Edits to a minibinder against the taipoxin alpha chain

The target is the basic phospholipase A2 taipoxin alpha chain.

Target sequence: NLLQFGFMIRCANRRSRPVWHYMDYGCYCGKGGSGTPVDDLDRCCQVHDECYGEAVRRFGCAPYWTLYSWKCYGKAPTCNTKTRCQRFVCRCDAKAAECFARSPYQNSNWNINTKARCR

Starting binder sequence: VSFFGIFFSKNKKAFLKKLKKYAPELIKHAKKQASGEEAEKDIAIILKQAKEFIKFFLAEEDEDQ

Predicted structure:
């Protein structure tokens, strides 16, 4: 679920950046989206959105609400859940959390006008 | 009022408002996905996660404001 995703983000970046910084960024982070991602971080969110879409289409998952099991090993969020749906959603979140941690954050891409800029 | 000042204050309130709507939906989903003791265990996990998120925001507010 989205709370677990937030904890994964914190695991991967070792608390160096608050989770809420990712909740309204670019065209894809925190909002369902369209258009060209504005940077690498926004592209992480685009891939995550597509991953959630695949979870719904392939397995009928509910990615926003599905509770899975995972553990933080250093900076590595690691999935340890066994159901197909839980494992897929958990892996979507883990990949995005690590993608966020390695991507530059640009303050100018926070809270952009998506109606104008994300066509 | 500067964008960063409005943003920090508004984001805290906006996040808590979203969490108040979201947490009950997590509980509803857990009740649909499991039954009996398993559902109760999952609900307890969700409540702990929600409490941890609230605590996390309050700690950051104290440091940032």
């Amino acid at each position: 679920n989205l709370l677990q995703f937030g904890f994964m983000i914190r695991c991967a970046n070792r608390r160096s950046r608050p989770v809420w910084h990712y909740m309204d960024y670019g065209c894809y982070c925190g909002k369902g989206g369209s258009g060209t991602p504005v940077d690498d971080l926004d592209r992480c969110c685009q891939v995550h959105d597509e991953c959630y879409g695949e979870a719904v289409r392939r397995f009928g998952c509910a990615p926003y609400w599905t509770l899975y099991s995972w553990k933080c090993y250093g900076k590595a969020p690691t999935c340890n859940t066994k159901t197909r749906c839980q494992r897929f959603v958990c892996r979507c979140d883990a990949k995005a959390a690590e993608c966020f941690a390695r991507s530059p954050y640009q303050n100018s891409n926070w809270n952009i006008n998506t109606k104008a800029r994300c066509r | 009022v500067s964008f960063f000042g409005i943003f920090f204050s508004k984001n805290k309130k906006a996040f808590l408002k979203k969490l108040k709507k979201y947490a009950p939906e997590l509980i509803k989903h857990a009740k649909k996905q499991a039954s009996g003791e398993e559902a109760e265990k999952d609900i307890a996990i969700i409540l702990k996660q929600a409490k941890e998120f609230i605590k996390f925001f309050l700690a950051e507010e104290d440091e940032d404001q």

All structures and changes in binding described here are computed predictions, and none has been measured.

1. The first mutant combines E52N and F53N in helix 2 of the binder. In the starting design, E52 lies against target F7, and F53 covers target L3, G6 and F7. Predicted binding is reduced, and the starting design is kept. The mutant cannot be placed on the target with confidence, so its contacts are unknown. A small polar amide is probably a poor substitute for a phenyl ring on this nonpolar patch, although the effects of the two edits cannot be separated.

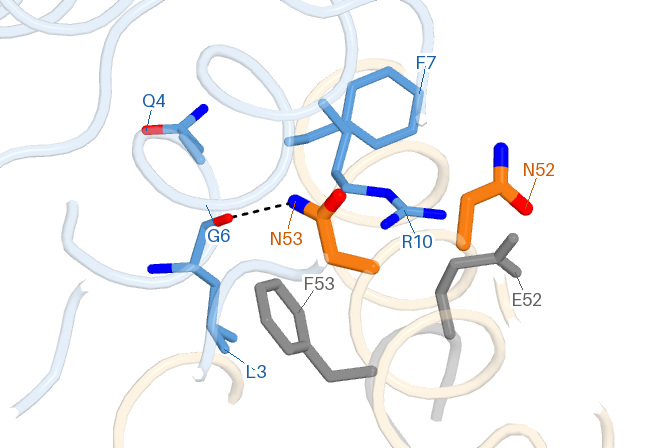
F53N and E52N beside target L3, G6, F7 and R10, with old side chains in gray, new ones in orange and target residues in blue. Throughout, dashed lines are the polar contacts of just the one model drawn; the text follows the consensus of the predictions, so the two can differ.

2. S2H changes a residue in the binder's N-terminal loop that has no consistent target contact, and F57I replaces a helix 2 ring resting on target W20. The modelled interaction gets stronger, and both edits are carried forward. The binder shifts, with the backbone of H2 hydrogen bonding to target Y64 and I57 making no lasting contact. Binder I6 now meets target L2 and W65, and binder F7 meets target M23. Closer engagement of the loop may outweigh the lost ring contact.

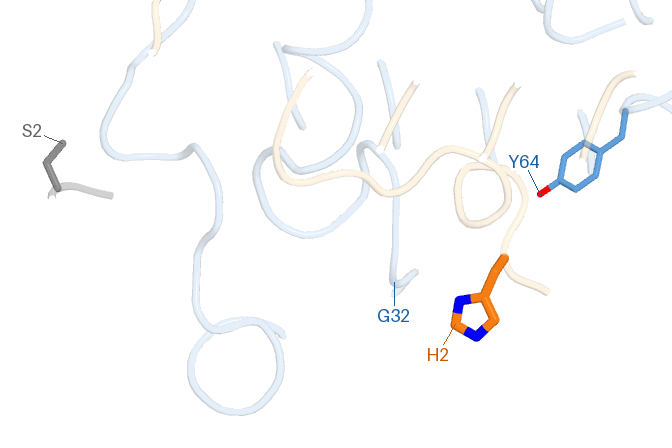
S2H near target G32 and Y64, with the previous binder superposed on the new pose.

3. This mutant carries F4S and F56M. Loop residue F4 touches target H48 and D49 and hydrogen bonds through its backbone to target Y64, while F56 in helix 2 lies on target F7, R10 and V19. Predicted binding is improved, making this the best design so far. S4 sits against target K31, and M56 keeps the partners of the old ring. New hydrogen bonds join the backbones of binder F8 and target G30, and link binder E60 to the backbone of target V19. A smaller residue at position 4 may let the loop settle along the target's main chain, though M56 could also contribute.

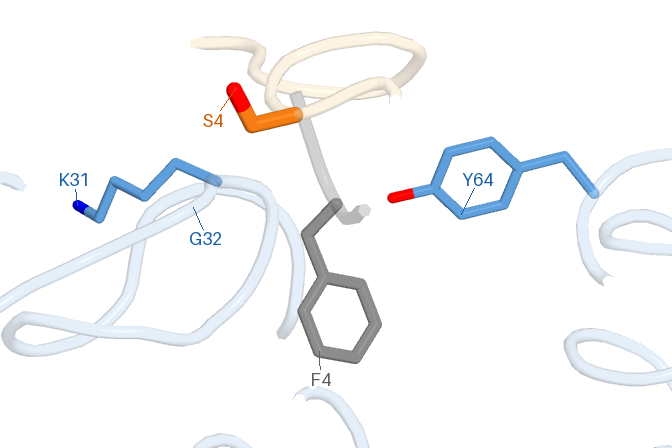
F4S near target K31, G32 and Y64, with the previous binder superposed on the new pose.

4. H29F replaces a helix 1 histidine that touches target W65. Q49L replaces a helix 2 glutamine that hydrogen bonds to target N1 and rests on target Q4. The mutant scores far below the best design so far and is discarded. No reliable pose emerges. Leucine cannot reproduce the hydrogen bonding of an amide, which is one possible cause, but the loss of histidine may matter too.

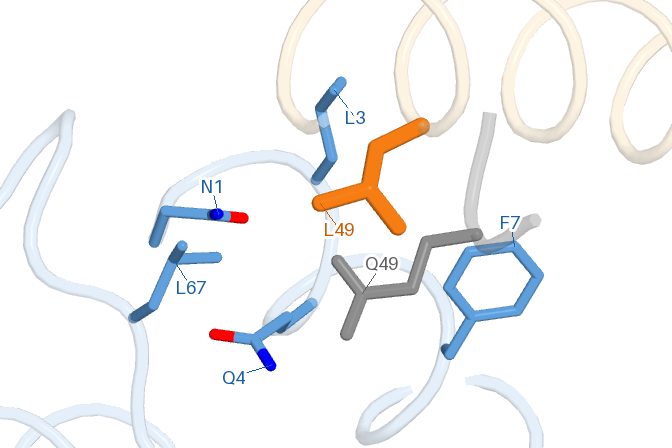
Q49L with target N1, L3, Q4, F7 and L67.

5. The edits are F8D and L26A. Loop residue F8 contacts target D24, G30 and K31 and shares a backbone hydrogen bond with G30, while L26 in helix 1 covers target N1, L3 and W65. The modelled interaction gets weaker, so neither edit is kept. D8 still meets target G30 and K31, but A26 only grazes target W65, and binder S9 loses its backbone hydrogen bond with target M23. Both edits remove nonpolar surface, which new contacts from binder H29 and Q49 apparently do not make up for.

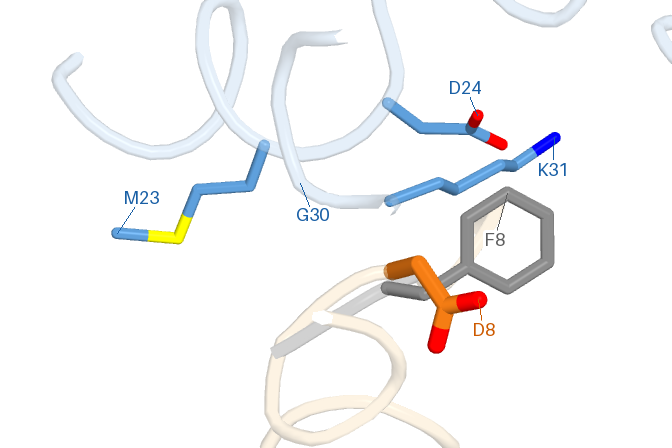
F8D with target M23, D24, G30 and K31.

6. Y22I is paired with E60R. In helix 1, Y22 hydrogen bonds to the backbone of target L2 and Y64 and nestles among target L2, L3 and W65. In helix 2, E60 touches target P18 and hydrogen bonds to the backbone of target V19. Predicted binding is greatly reduced, and the pair is dropped. I22 only brushes target L3 and W65, R60 finds no stable partner, and the binder loop loses contacts with target G30 and M23. The likely cost is the loss of both polar anchors, since isoleucine has no hydroxyl and arginine cannot accept hydrogen bonds as a carboxylate does.

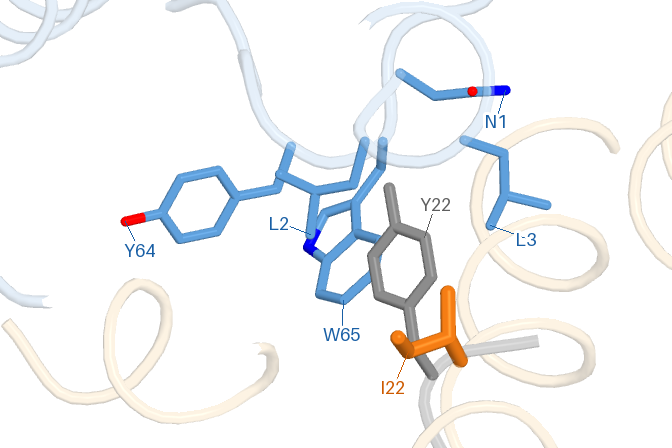
Y22I with target N1, L2, L3, Y64 and W65.

7. F8L and F53L each exchange a ring for leucine, the first beside target D24, G30 and K31 and the second over target L3, G6 and F7. This mutant scores far below the best design so far, which is retained. In a shifted pose, L8 meets target H21, and L53 keeps target L3 and F7 but loses G6. The binder loop also gives up contacts with target L2, K31 and Y64. Hydrophobicity alone seems insufficient at one or both sites, where the breadth of a ring may matter.

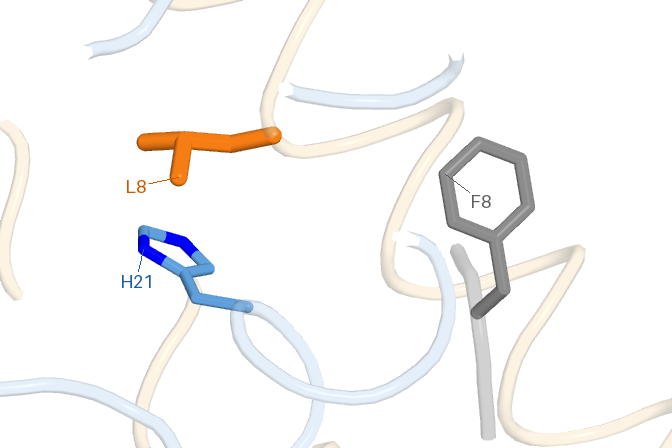
F8L near target H21, with the previous binder superposed on the new pose.

8. F15K alters a helix 1 residue lying on target W20 and M23, and I46Q alters a helix 2 residue in marginal contact with target L3. The modelled interaction gets much weaker, and the edits are not adopted. The pose is too uncertain to assign contacts. Lysine plausibly suits the tryptophan and methionine surface poorly, and either polar replacement could also disturb packing between the binder's helices.

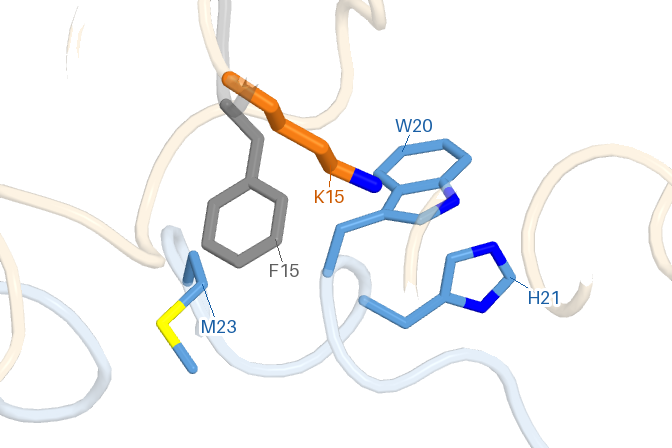
F15K near target W20, H21 and M23, with the mutant superposed on the earlier design's pose.

9. The next mutant has I6S and E52R. Loop residue I6 touches target L2, Y64 and W65, and E52 lies on target F7. Predicted binding is reduced, leaving the best design so far in place. The binder moves, S6 has no persistent contact, and binder F7 and F8 pick up contacts around target W20, H21 and W110. R52 still reaches target F7 but brings a positive charge close to target R10. Both charge repulsion and the loss of a hydrophobic loop anchor are plausible causes.

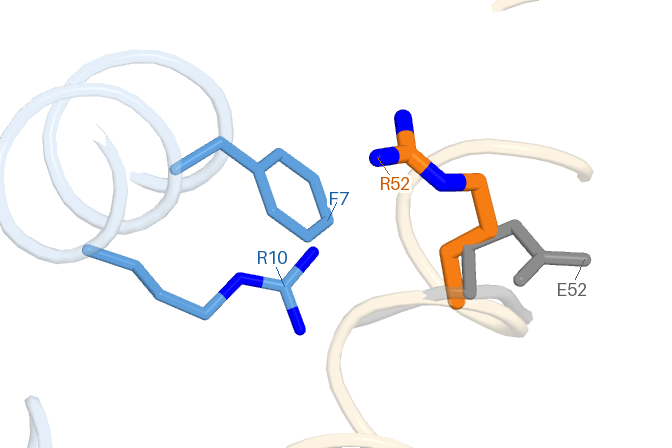
E52R with target F7 and R10.

10. F3I and F7H both lie in the binder loop. F3 touches target Y64 and hydrogen bonds to it through the backbone, while binder F7 rests on target L2 and M23. The mutant scores below the best design so far and is set aside. In the altered pose, I3 has no regular partner and H7 only skims target W110. Binder I6 leaves target L2 and Y64, and binder F8 gains target W20, H21 and W110. One or both phenylalanines may help hold the loop near target L2 and Y64.

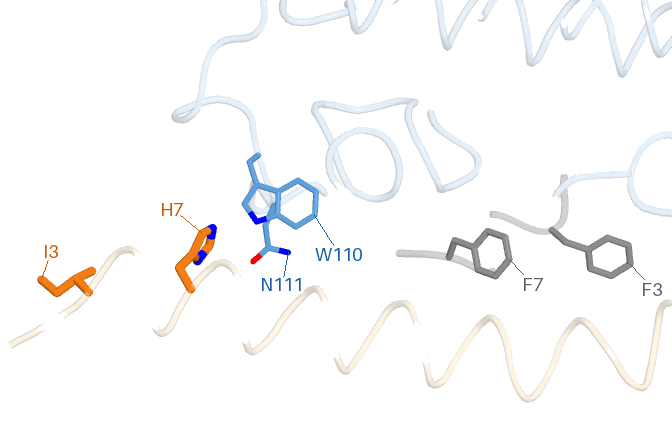
F3I and F7H with target W110 and N111, the previous binder being superposed on the new pose.

11. L26K and Q33N change helix 1, where L26 covers target N1, L3 and W65 and Q33 has no consistent target contact. Predicted binding is sharply reduced, and neither edit is carried forward. No dependable pose is obtained. L26K is the likelier cause, because it would put a charge on a largely nonpolar patch beside the target's amino terminus, but it is not tested alone.

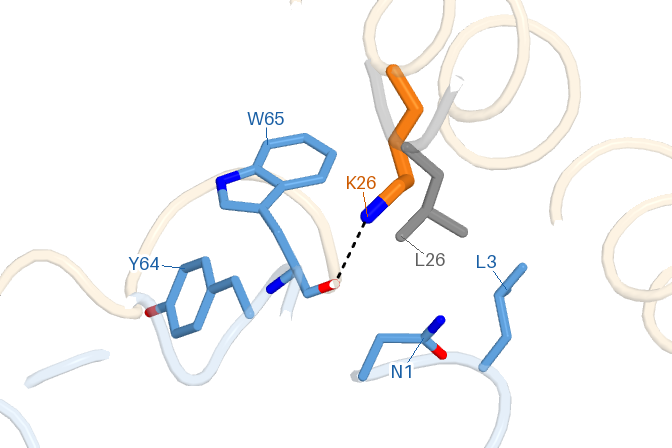
L26K with target N1, L3, Y64 and W65.

12. L26F changes the same leucine on target N1, L3 and W65. Q65W replaces the binder's last residue, which touches target W20, H21 and W110. Predicted binding is essentially unchanged, and the best design so far stands. F26 keeps the leucine's partners, and the new tryptophan meets target W20, M23 and W110. Some packing is gained elsewhere, while the loop loses backbone hydrogen bonds with target G30 and M23. Position 26 appears to tolerate a larger hydrophobic group, although opposing effects could be cancelling.

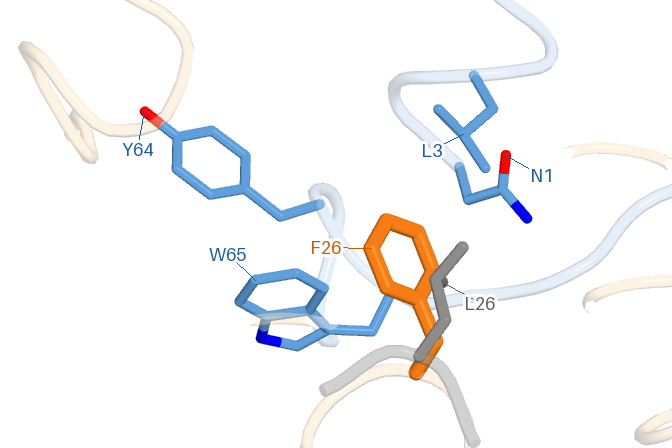
L26F with target N1, L3, Y64 and W65.

13. H29I and I46M replace the histidine on target W65 and the isoleucine at the edge of target L3. The result is a much weaker modelled interaction, and the mutant is discarded. I29 still contacts target W65, and M46 reaches target L67. These contacts do not explain the loss.

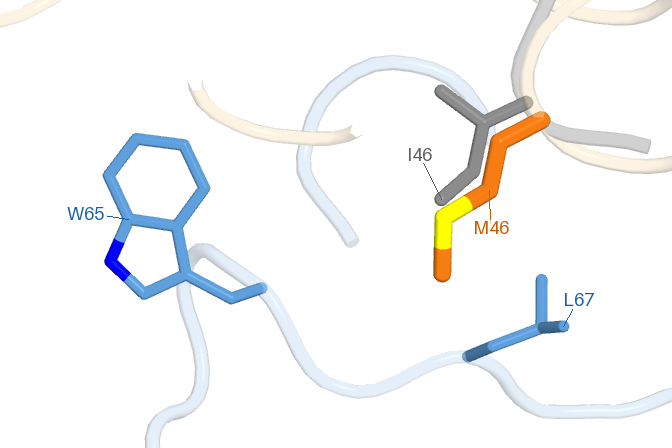
I46M with target W65 and L67.

14. This mutant joins E25F with Q49M. E25 in helix 1 leans on target W65, and Q49 hydrogen bonds to target N1 and touches target Q4. It scores below the best design so far and is not kept. F25 makes no sustained contact, and binder F3 loses its backbone hydrogen bond to target Y64. M49 lies across target L3, Q4 and F7 without the bond to target N1. Together with Q49L, this suggests that nonpolar packing does not replace the amide, though each mutant has a second edit.

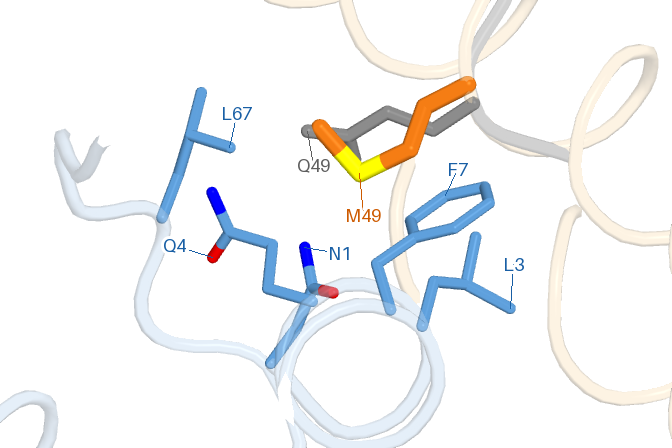
Q49M with target N1, L3, Q4, F7 and L67.

15. N11I changes a loop residue that lightly contacts target W20, and E60K changes the glutamate that touches target P18 and bonds to the backbone of target V19. Predicted binding is greatly reduced, so both are dropped. I11 lies on target W20 and W110, while K60 has no lasting contact. The binder shifts, and its loop trades contacts with target L2, K31 and Y64 for others with W20 and H21. As with E60R, a basic side chain probably cannot replace a hydrogen bond acceptor at this stretch of backbone.

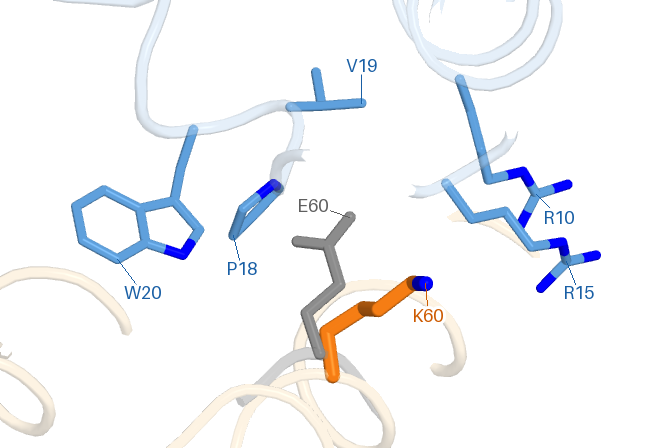
E60K with target R10, R15, P18, V19 and W20.

16. F8M replaces the ring beside target D24, G30 and K31, and H29D replaces the histidine on target W65. The mutant scores far below the best design so far and goes no further. D29 hydrogen bonds to target W65, but the pose changes, M8 has no stable partner, and the loop loses contacts with target L2, K31 and Y64. The resemblance to the F8L mutant suggests that the ring helps position the loop, although H29D may share responsibility.

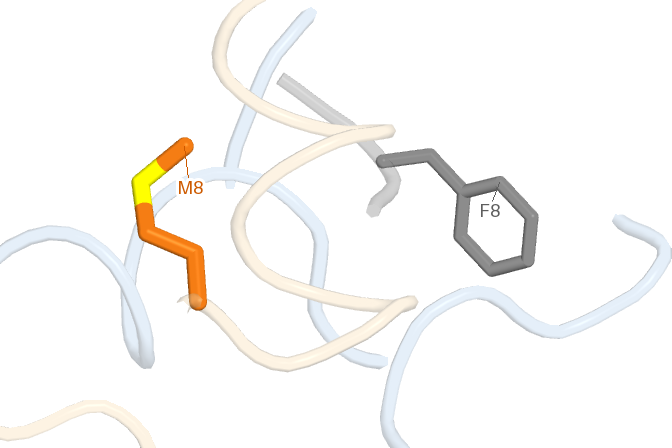
F8M, with the previous binder superposed on the new pose and no target residue near enough to draw.

17. V1N alters the binder's first residue, which has no consistent target contact, and E61M alters a helix 2 residue that skims target P18 and W20. The modelled interaction gets stronger, and both edits are kept. In a shifted pose, binder N1 touches target Y64 and forms a backbone-to-backbone hydrogen bond with target G32, while M61 only grazes target W20. Binder F8 leaves target D24 and gains W20 and M23, and binder K10 also reaches target W20. Binder F3 loses its bond to target Y64, and binder S4 leaves target K31. The gain may come from reseating the loop, but it cannot be assigned to either edit.

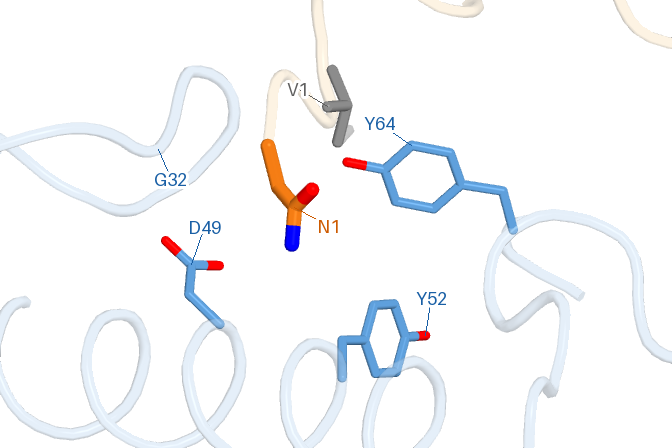
V1N near target G32, D49, Y52 and Y64, with the previous binder superposed on the new pose.

Mutant 17 is the best design overall, carrying V1N, S2H, F4S, F56M, F57I and E61M. Its predicted binding is greatly improved over the start, and its interface is modelled with confidence.

Final binder sequence: NHFSGIFFSKNKKAFLKKLKKYAPELIKHAKKQASGEEAEKDIAIILKQAKEFIKMILAEMDEDQ

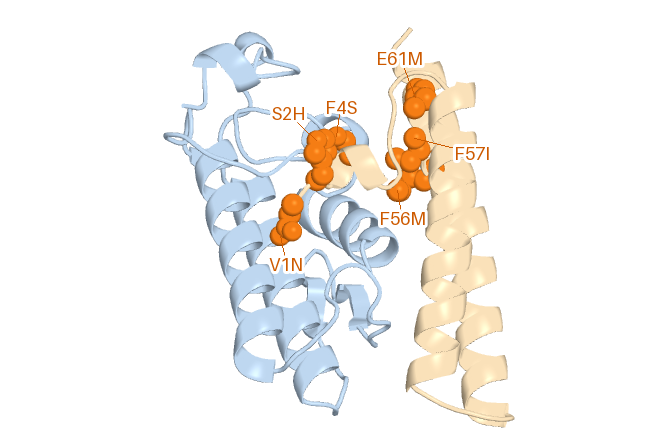
The final complex, with the target in pale blue, the binder in pale orange and side chains that differ from the start as orange spheres.

Against this target, the predictions favor hydrophobic cover combined with hydrogen bonds to exposed backbone. Because the edits come in pairs, preferences at single positions are inferences. In helix 1, they favor tyrosine at 22 to bond with the backbone of target L2 and Y64, leucine or phenylalanine at 26 to cover target L3 and W65, and retention of binder F15 and H29. In helix 2, they favor phenylalanine at 53 over target L3 and F7, a large nonpolar residue such as methionine at 56 near target V19, and retention of binder I46. The preferred polar residues are glutamine at 49 for target N1, glutamate at 52 for a salt bridge with target R10, and glutamate at 60 for the backbone of target V19 and W20.

Every predicted improvement includes a polar replacement near the binder's amino terminus. In the favored loop, asparagine at 1 bonds through its backbone to target G32, and a small serine at 4 bonds to the backbone of target M23 and G30. Phenylalanines at 3, 7 and 8 and isoleucine at 6 together cover target L2, F5, W20, M23 and Y64. The predictions disfavor basic residues at 52 or 60, alanine or lysine at 26, nonpolar replacements at 49, and removal of the rings at 8, 22 or 53, even when the substitute is hydrophobic.